# Fitting a helical minibinder to a RidA family protein

This site on a RidA family protein from Burkholderiales poses a problem of mixed chemistry. A helical stretch presents small nonpolar side chains among arginines and a glutamate, while neighbouring loops add aromatic rings and prolines. A partner has to cover the greasy parts while accommodating the charges.

Target sequence: MPEFLNPPALGPSFSPYSHIARTGRGELLFIAGQVATDDQGECVGADDFDAQCHQVFANIHTALQAAGAHWRHVAQFTSYLVDREDIARFHAWRVREFPRLFPDGAYPTNTLLIIGGLVRPQFRLEVQANAVI

Starting minibinder, 92 residues: HHNMTPAERAEERRILRIQLRFLLLFLAYLKAEYPHAKRELANTIATGGANAAAGLTGEEQQQADKDEVDRYKRQIAIISADIREVRAKLAQ

Predicted complex (target, then binder):
């Protein structure tokens, strides 16, 4: 499981993320970027950003479980948004949900980017995860 | 569908206090950035957009700066409302 380090020189994290993830020996798990599709491939929450967040993280959870992993094994998220308006919505969603996903306060690292688009125009975010079992 | 046990209530309050801490930190960040966005708009107006990003006209840069100022206003309002809601839940 990753150890998370937050040196004071990098300042406080005002979102639930850590500055550094350090691992020892383990197997690396690379989870492809997840978008808000259900098990039939249909977009969930086309007009509802929070619904898309729930579906994206449900899909990451499904991938973790299939690989015999848990949230605590996640070292890094990379998060892609298509609209700057959604920055505060995604921050608020993570503030509400990440304390439940990471109850020991061990938040993975994160990179947040605003990009030109995703594979379908209805998708508002994509999240890639890396874990160490 | 069910009443919370004392342990579930204690966990919910612990989560609310964590949420409040992050919301307050994010609000402080937004309030620190908002004047910067206002100064950028003022600079664009004062220079007629001479600082426009590559591929933008001065008018397009001015509109982009206005949109950024308005986005900070909306984000501050959203986070402030979330803080009030969390505080109300903690006061119960």
């Amino acid at each position: 499981m990753p150890e998370f380090l937050n040196p004071p020189a990098l300042g406080p994290s005002f979102s639930p993320y850590s500055h550094i993830a350090r691992t020892g020996r383990g197997e690396l798990l690379f989870i492809a970027g997840q978008v808000a599709t259900d098990d039939q491939g249909e977009c969930v929450g086309a007009d509802d950003f929070d619904a898309q967040c729930h579906q994206v993280f449900a899909n990451i959870h499904t991938a973790l479980q299939a690989a015999g992993a848990h949230w605590r094994h996640v070292a890094q998220f990379t998060s892609y948004l298509v609209d700057r308006e959604d920055i505060a919505r995604f921050h608020a969603w993570r503030v509400r949900e990440f304390p439940r996903l990471f109850p020991d306060g061990a938040y993975p690292t994160n990179t947040l980017l605003i990009i030109g688009g995703l594979v379908r125009p209805q998708f508002r975010l994509e999240v890639q995860a890396n874990a160490v079992i | 569908h069910h009443n919370m046990t004392p342990a579930e209530r204690a966990e919910e309050r612990r989560i609310l206090r964590i949420q409040l801490r992050f919301l307050l930190l994010f609000l402080a960040y937004l309030k620190a950035e908002y004047p910067h966005a206002k100064r950028e708009l003022a600079n664009t107006i004062a220079t007629g957009g001479a600082n426009a990003a590559a591929g933008l006209t001065g008018e397009e840069q001015q509109q982009a700066d206005k949109d950024e100022v308005d986005r900070y206003k909306r984000q501050i309002a959203i986070i402030s409302a979330d803080i009030r809601e969390v505080r109300a839940k903690l006061a119960q």

No affinity was measured here: the structures and binding outcomes are all computed predictions.

At the start, binder helix 1 lay across target F14, V95 and P99, while helix 2 faced target R84, E85 and A88. Every replacement was made in the binder, on the running best.

## Design 1: L23F

With L23F, the binder was predicted to grip the target far better. On helix 1, leucine had touched only target V95; phenylalanine reached A92 as well, plausibly covering more nonpolar surface. On helix 2, binder Q75 gained a hydrogen bond to the target's R84 backbone, and binder D82 a salt bridge with R96. This became the running best.

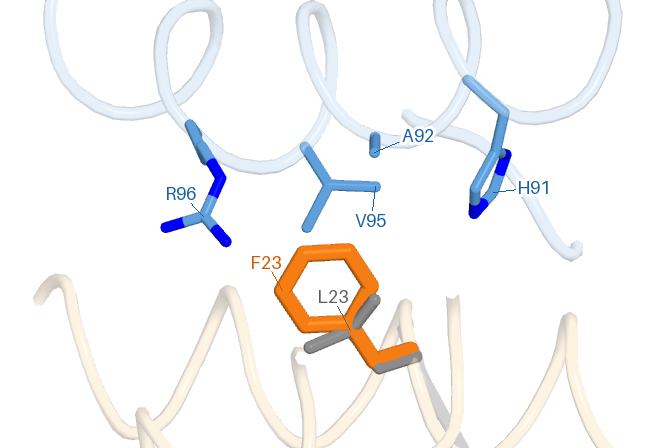
L23F near target A92 and V95, with the old side chain gray, the new one orange and target residues blue. These views use one predicted model apiece and draw its polar contacts as dashes; the description keeps to bonds found in a majority of the models.

## Design 2: F22A and Q75V

When we introduced F22A and Q75V, we saw looser predicted binding. F22, on helix 1, had contacted target F14, S15, P16, V95 and Y107; alanine kept only V95. On helix 2, valine still touched target A88 but could not make glutamine's backbone hydrogen bond. Either loss could have mattered, and neither replacement was kept.

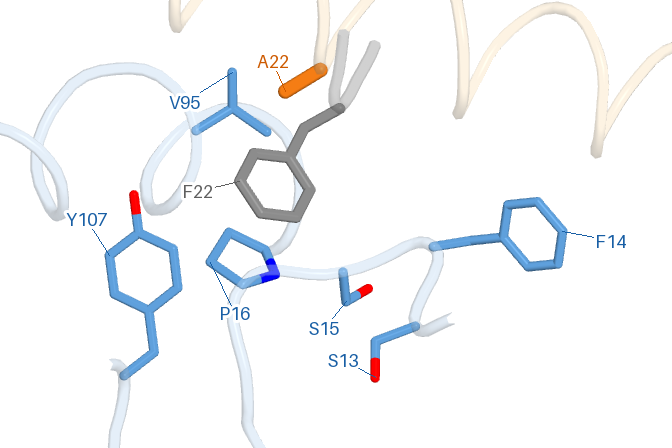
F22A beside target F14, P16, V95 and Y107.

## Design 3: R71F

Predicted binding after R71F was better than that of the running best. This helix 2 arginine had sat close to target R84, positive against positive. Phenylalanine kept the packing on R84 and E85, presumably without the repulsion. Binder Q75 also shifted its hydrogen bonding to the backbone of target E85 and A88. R71F was carried forward.

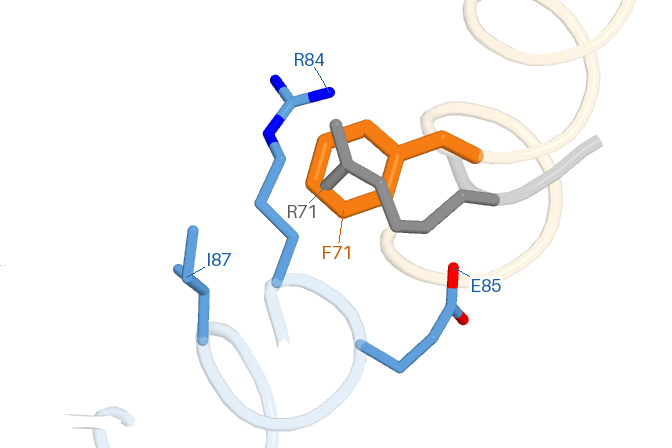
R71F beside target R84 and E85.

## Design 4: F26I and D82E

When the binder carried F26I and D82E, its computed affinity rose. On helix 1, F26 had been touching target A88 and H91; isoleucine touched F14 and H91. On helix 2, the longer glutamate kept the salt bridge with target R96 and added packing on A92. The credit could not be divided, and both joined the running best.

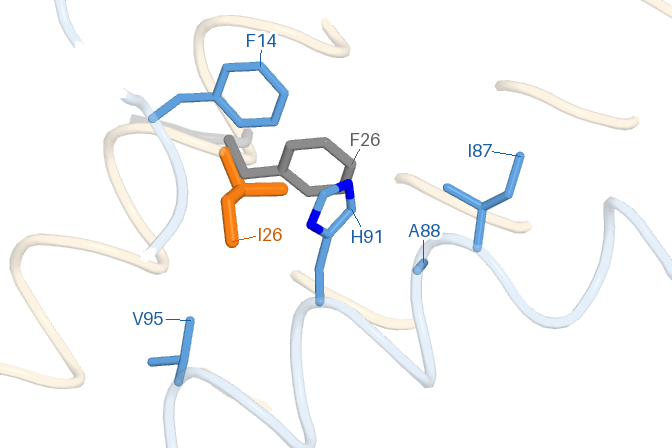
F26I among target F14, A88 and H91.

## Design 5: I15G and F23D

What I15G and F23D did was reduce predicted binding sharply. Glycine, a poor helix former, gave up isoleucine's packing on target P99 and R100. Aspartate hydrogen-bonded to target H91 but abandoned A92 and V95, and the salt bridge from binder E12 to target R100 disappeared. Stripping two hydrophobic contacts from helix 1 probably explained the fall. Both were discarded.

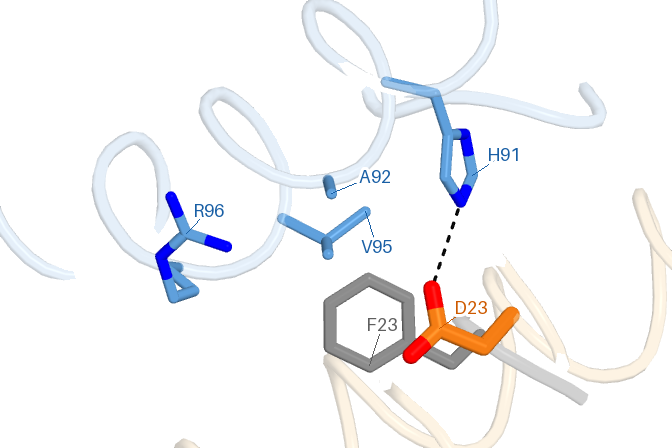
F23D near target H91, A92 and V95.

## Design 6: R74K

With R74K, the modelled binder gripped the target about the same. Lysine preserved the positive charge on helix 2 and, like arginine, formed a salt bridge with target E85. The running best kept R74.

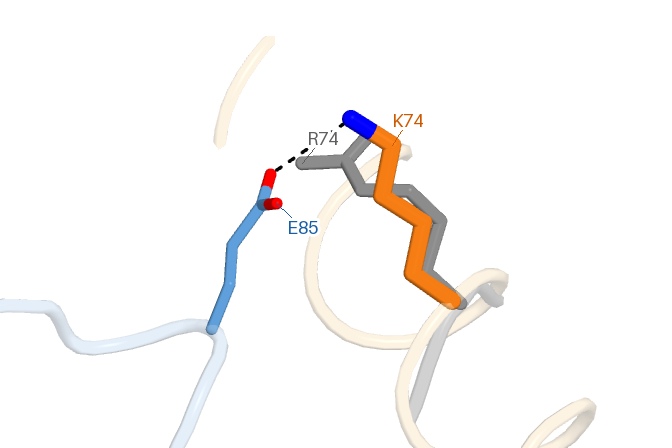
R74K opposite target E85.

## Design 7: F22L and I78W

Introducing F22L and I78W gave looser predicted binding. Leucine retained target V95 but lost the ring's loop contacts. On helix 2, tryptophan touched target A88 and R89 just as isoleucine had, so its bulk reached no new partners. This design alone could not assign the cost, and the pair was dropped.

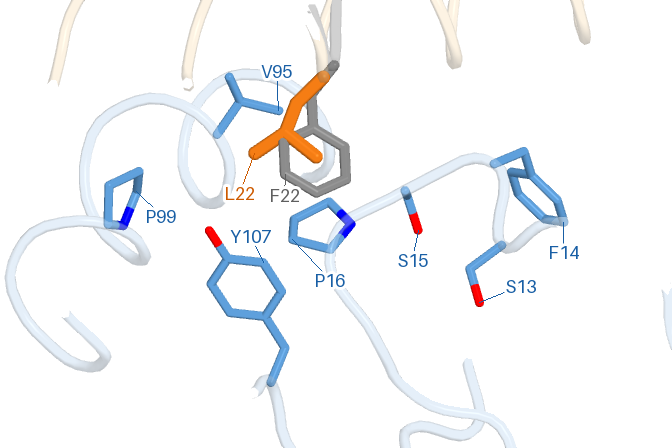
F22L beside target F14, P16, V95 and Y107.

## Design 8: I15V and F71W

After I15V and F71W, computed binding was on par with the running best. The smaller valine still packed on target P99 and R100. Tryptophan stayed against target R84, hydrogen-bonded to its backbone and traded E85 for I87. Both positions seemed tolerant of related side chains, though opposing effects could have cancelled. Neither was adopted.

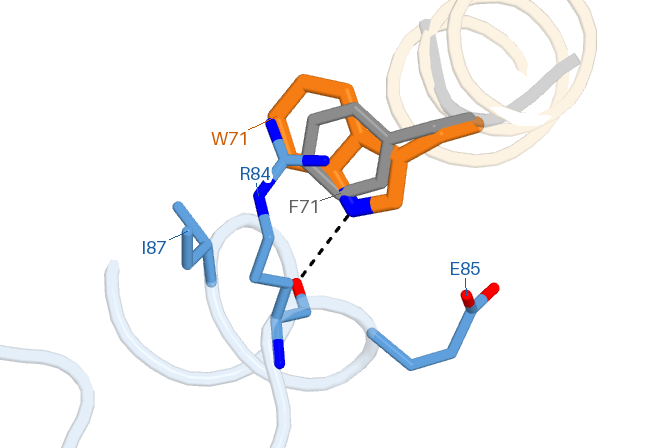
F71W beside target R84, E85 and I87.

## Design 9: R74D

When the binder carried R74D, its predicted affinity held steady. The charge reversal removed the salt bridge with target E85 and left aspartate without a stable partner, while binder F71 moved from target E85 to I87. That bridge apparently contributed little, as is common for ion pairs exposed to water. R74 stayed.

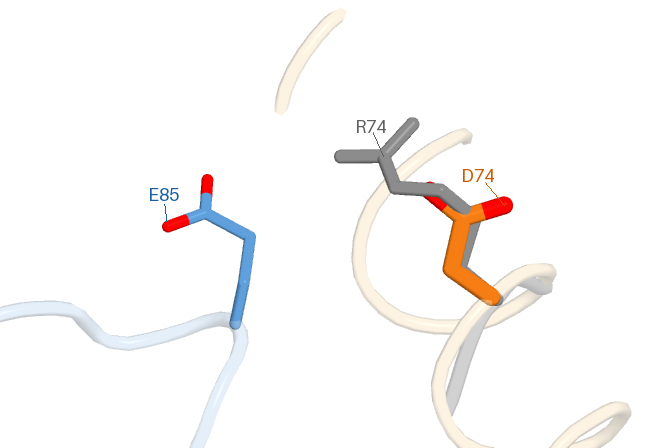
R74D opposite target E85.

## Design 10: Y29M

Y29M essentially left predicted binding as it was. Methionine packed on target F14 as tyrosine had, suggesting that this helix 1 contact needed neither a ring nor a hydroxyl. Tyrosine was retained.

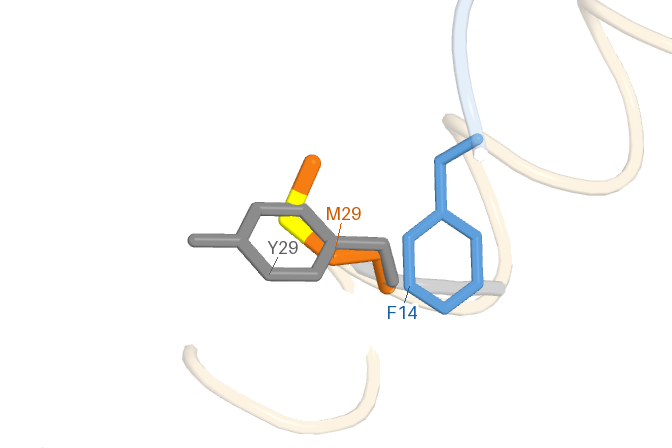
Y29M against target F14.

## Design 11: Y29F and E82T

With Y29F and E82T, the binder was expected to grip worse. Phenylalanine preserved the contact with target F14, but the short, neutral threonine lost the salt bridge and only grazed target A92 and R96. Since position 29 had tolerated methionine, E82T was the likelier cause, although it was not isolated. Neither was kept.

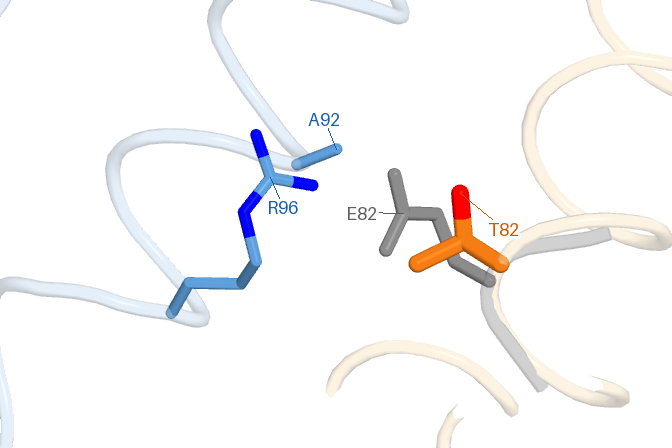
E82T near target A92 and R96.

## Design 12: L25I

When we introduced L25I, we saw steady predicted binding. Both isomers packed on target F14 from helix 1, so the position of the branch appeared unimportant. L25 remained.

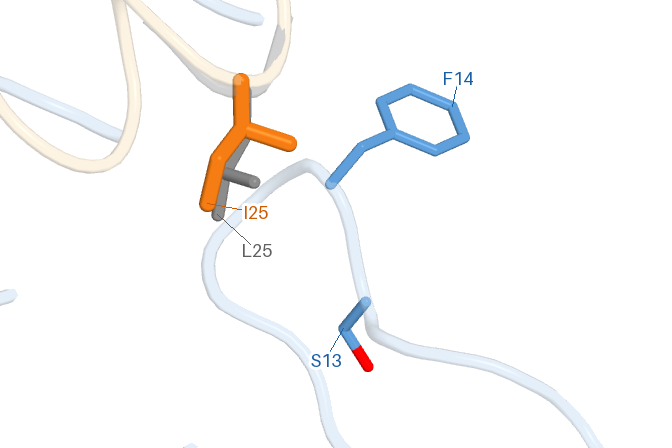
L25I near target S13 and F14.

## Design 13: E82R

Predicted binding after E82R was far worse than that of the running best. Glutamate had packed on target A92 and paired with R96. The variant could not be placed on the target with confidence, so its contacts were unknown, but repulsion between the new arginine and R96 was a reasonable inference. It was rejected.

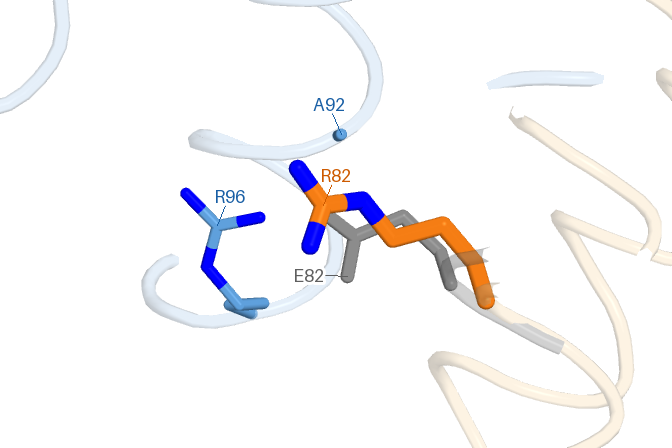
E82R near target A92 and R96, with the variant laid onto the earlier design's pose.

## Design 14: F22L

When the binder carried F22L alone, its computed affinity held level. Leucine again kept only target V95; binder L25 and I26 lost target F14, while I26 picked up S15. The contacts did not explain why so much loss cost so little. The result did point to I78W, alone or in combination, as the liability in design 7. F22 was retained.

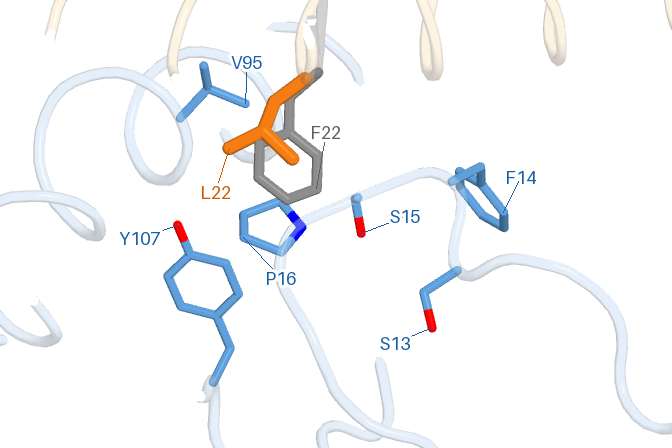
F22L beside target F14, S15, P16 and V95.

## Design 15: Q75L

What Q75L did was reduce predicted binding. Leucine still packed on target A88 but lacked the amide that had hydrogen-bonded to the E85 and A88 backbone; binder I26 also lost target H91. Those hydrogen bonds probably mattered, which would also fit the valine result in design 2. Glutamine stayed.

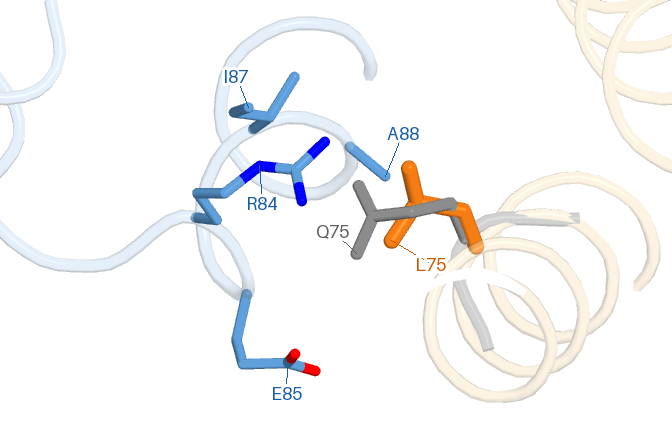
Q75L beside target E85 and A88.

## Design 16: E68D

With E68D, the modelled grip was about the same. Though one methylene shorter, aspartate still reached from helix 2 to form the salt bridge with target R84. The running best kept E68.

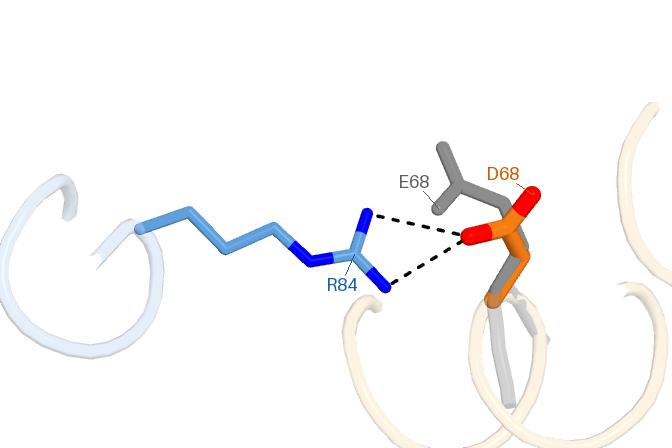
E68D opposite target R84.

## Design 17: F71D

Introducing F71D gave looser predicted binding. An acid might seem to suit target R84, but aspartate hardly reached it and lost the ring's packing. Binder E68 also lost its bridge to R84, and binder Q75 its hydrogen bond to target E85. Position 71 appeared to need a large, uncharged surface more than an opposite charge, and F71D was discarded.

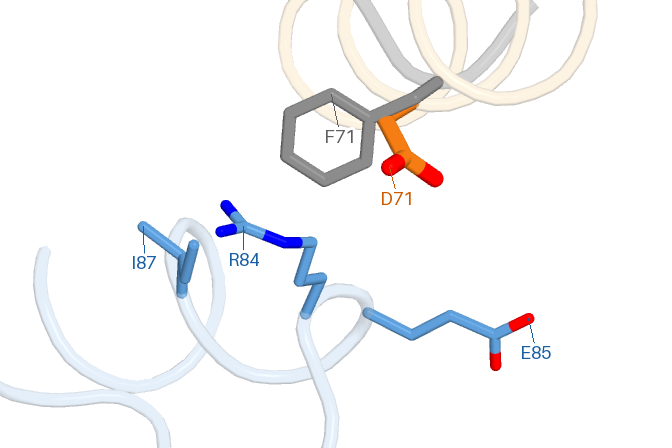
F71D near target R84 and E85.

## What this target wants from a binder

The overall best was design 4, carrying L23F, F26I, R71F and D82E. It had a confidently modelled interface and was predicted to bind far better than the start.

Final sequence: HHNMTPAERAEERRILRIQLRFFLLILAYLKAEYPHAKRELANTIATGGANAAAGLTGEEQQQADKDEVDFYKRQIAIISAEIREVRAKLAQ

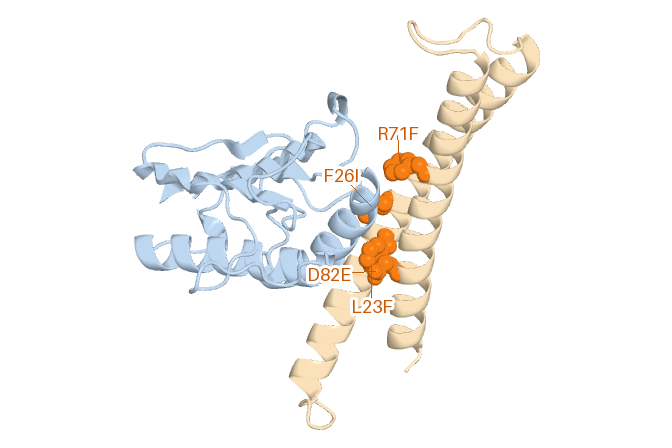
The final complex, with the target pale blue, the binder pale orange and side chains that differ from the start as orange spheres.

On binder helix 1, the predictions favored a hydrophobic face, above all phenylalanine at 23 over target A92 and V95. Isoleucine at 26 and an aliphatic residue at 15 fitted that face, though neither was tested alone. Positions 22, 25 and 29 accepted other sizeable nonpolar side chains.

On helix 2, they favored an aromatic ring at 71 against target R84, glutamine at 75 to hydrogen-bond with the target backbone, and an acid at 82 facing target R96. Either acid served at 68, and the charge at 74 mattered little.

The predictions argued against arginine or aspartate at 71, a purely nonpolar residue at 75 and, most strongly, arginine at 82. On evidence from paired replacements, they also disfavored tryptophan at 78, threonine at 82, and glycine at 15 together with aspartate at 23.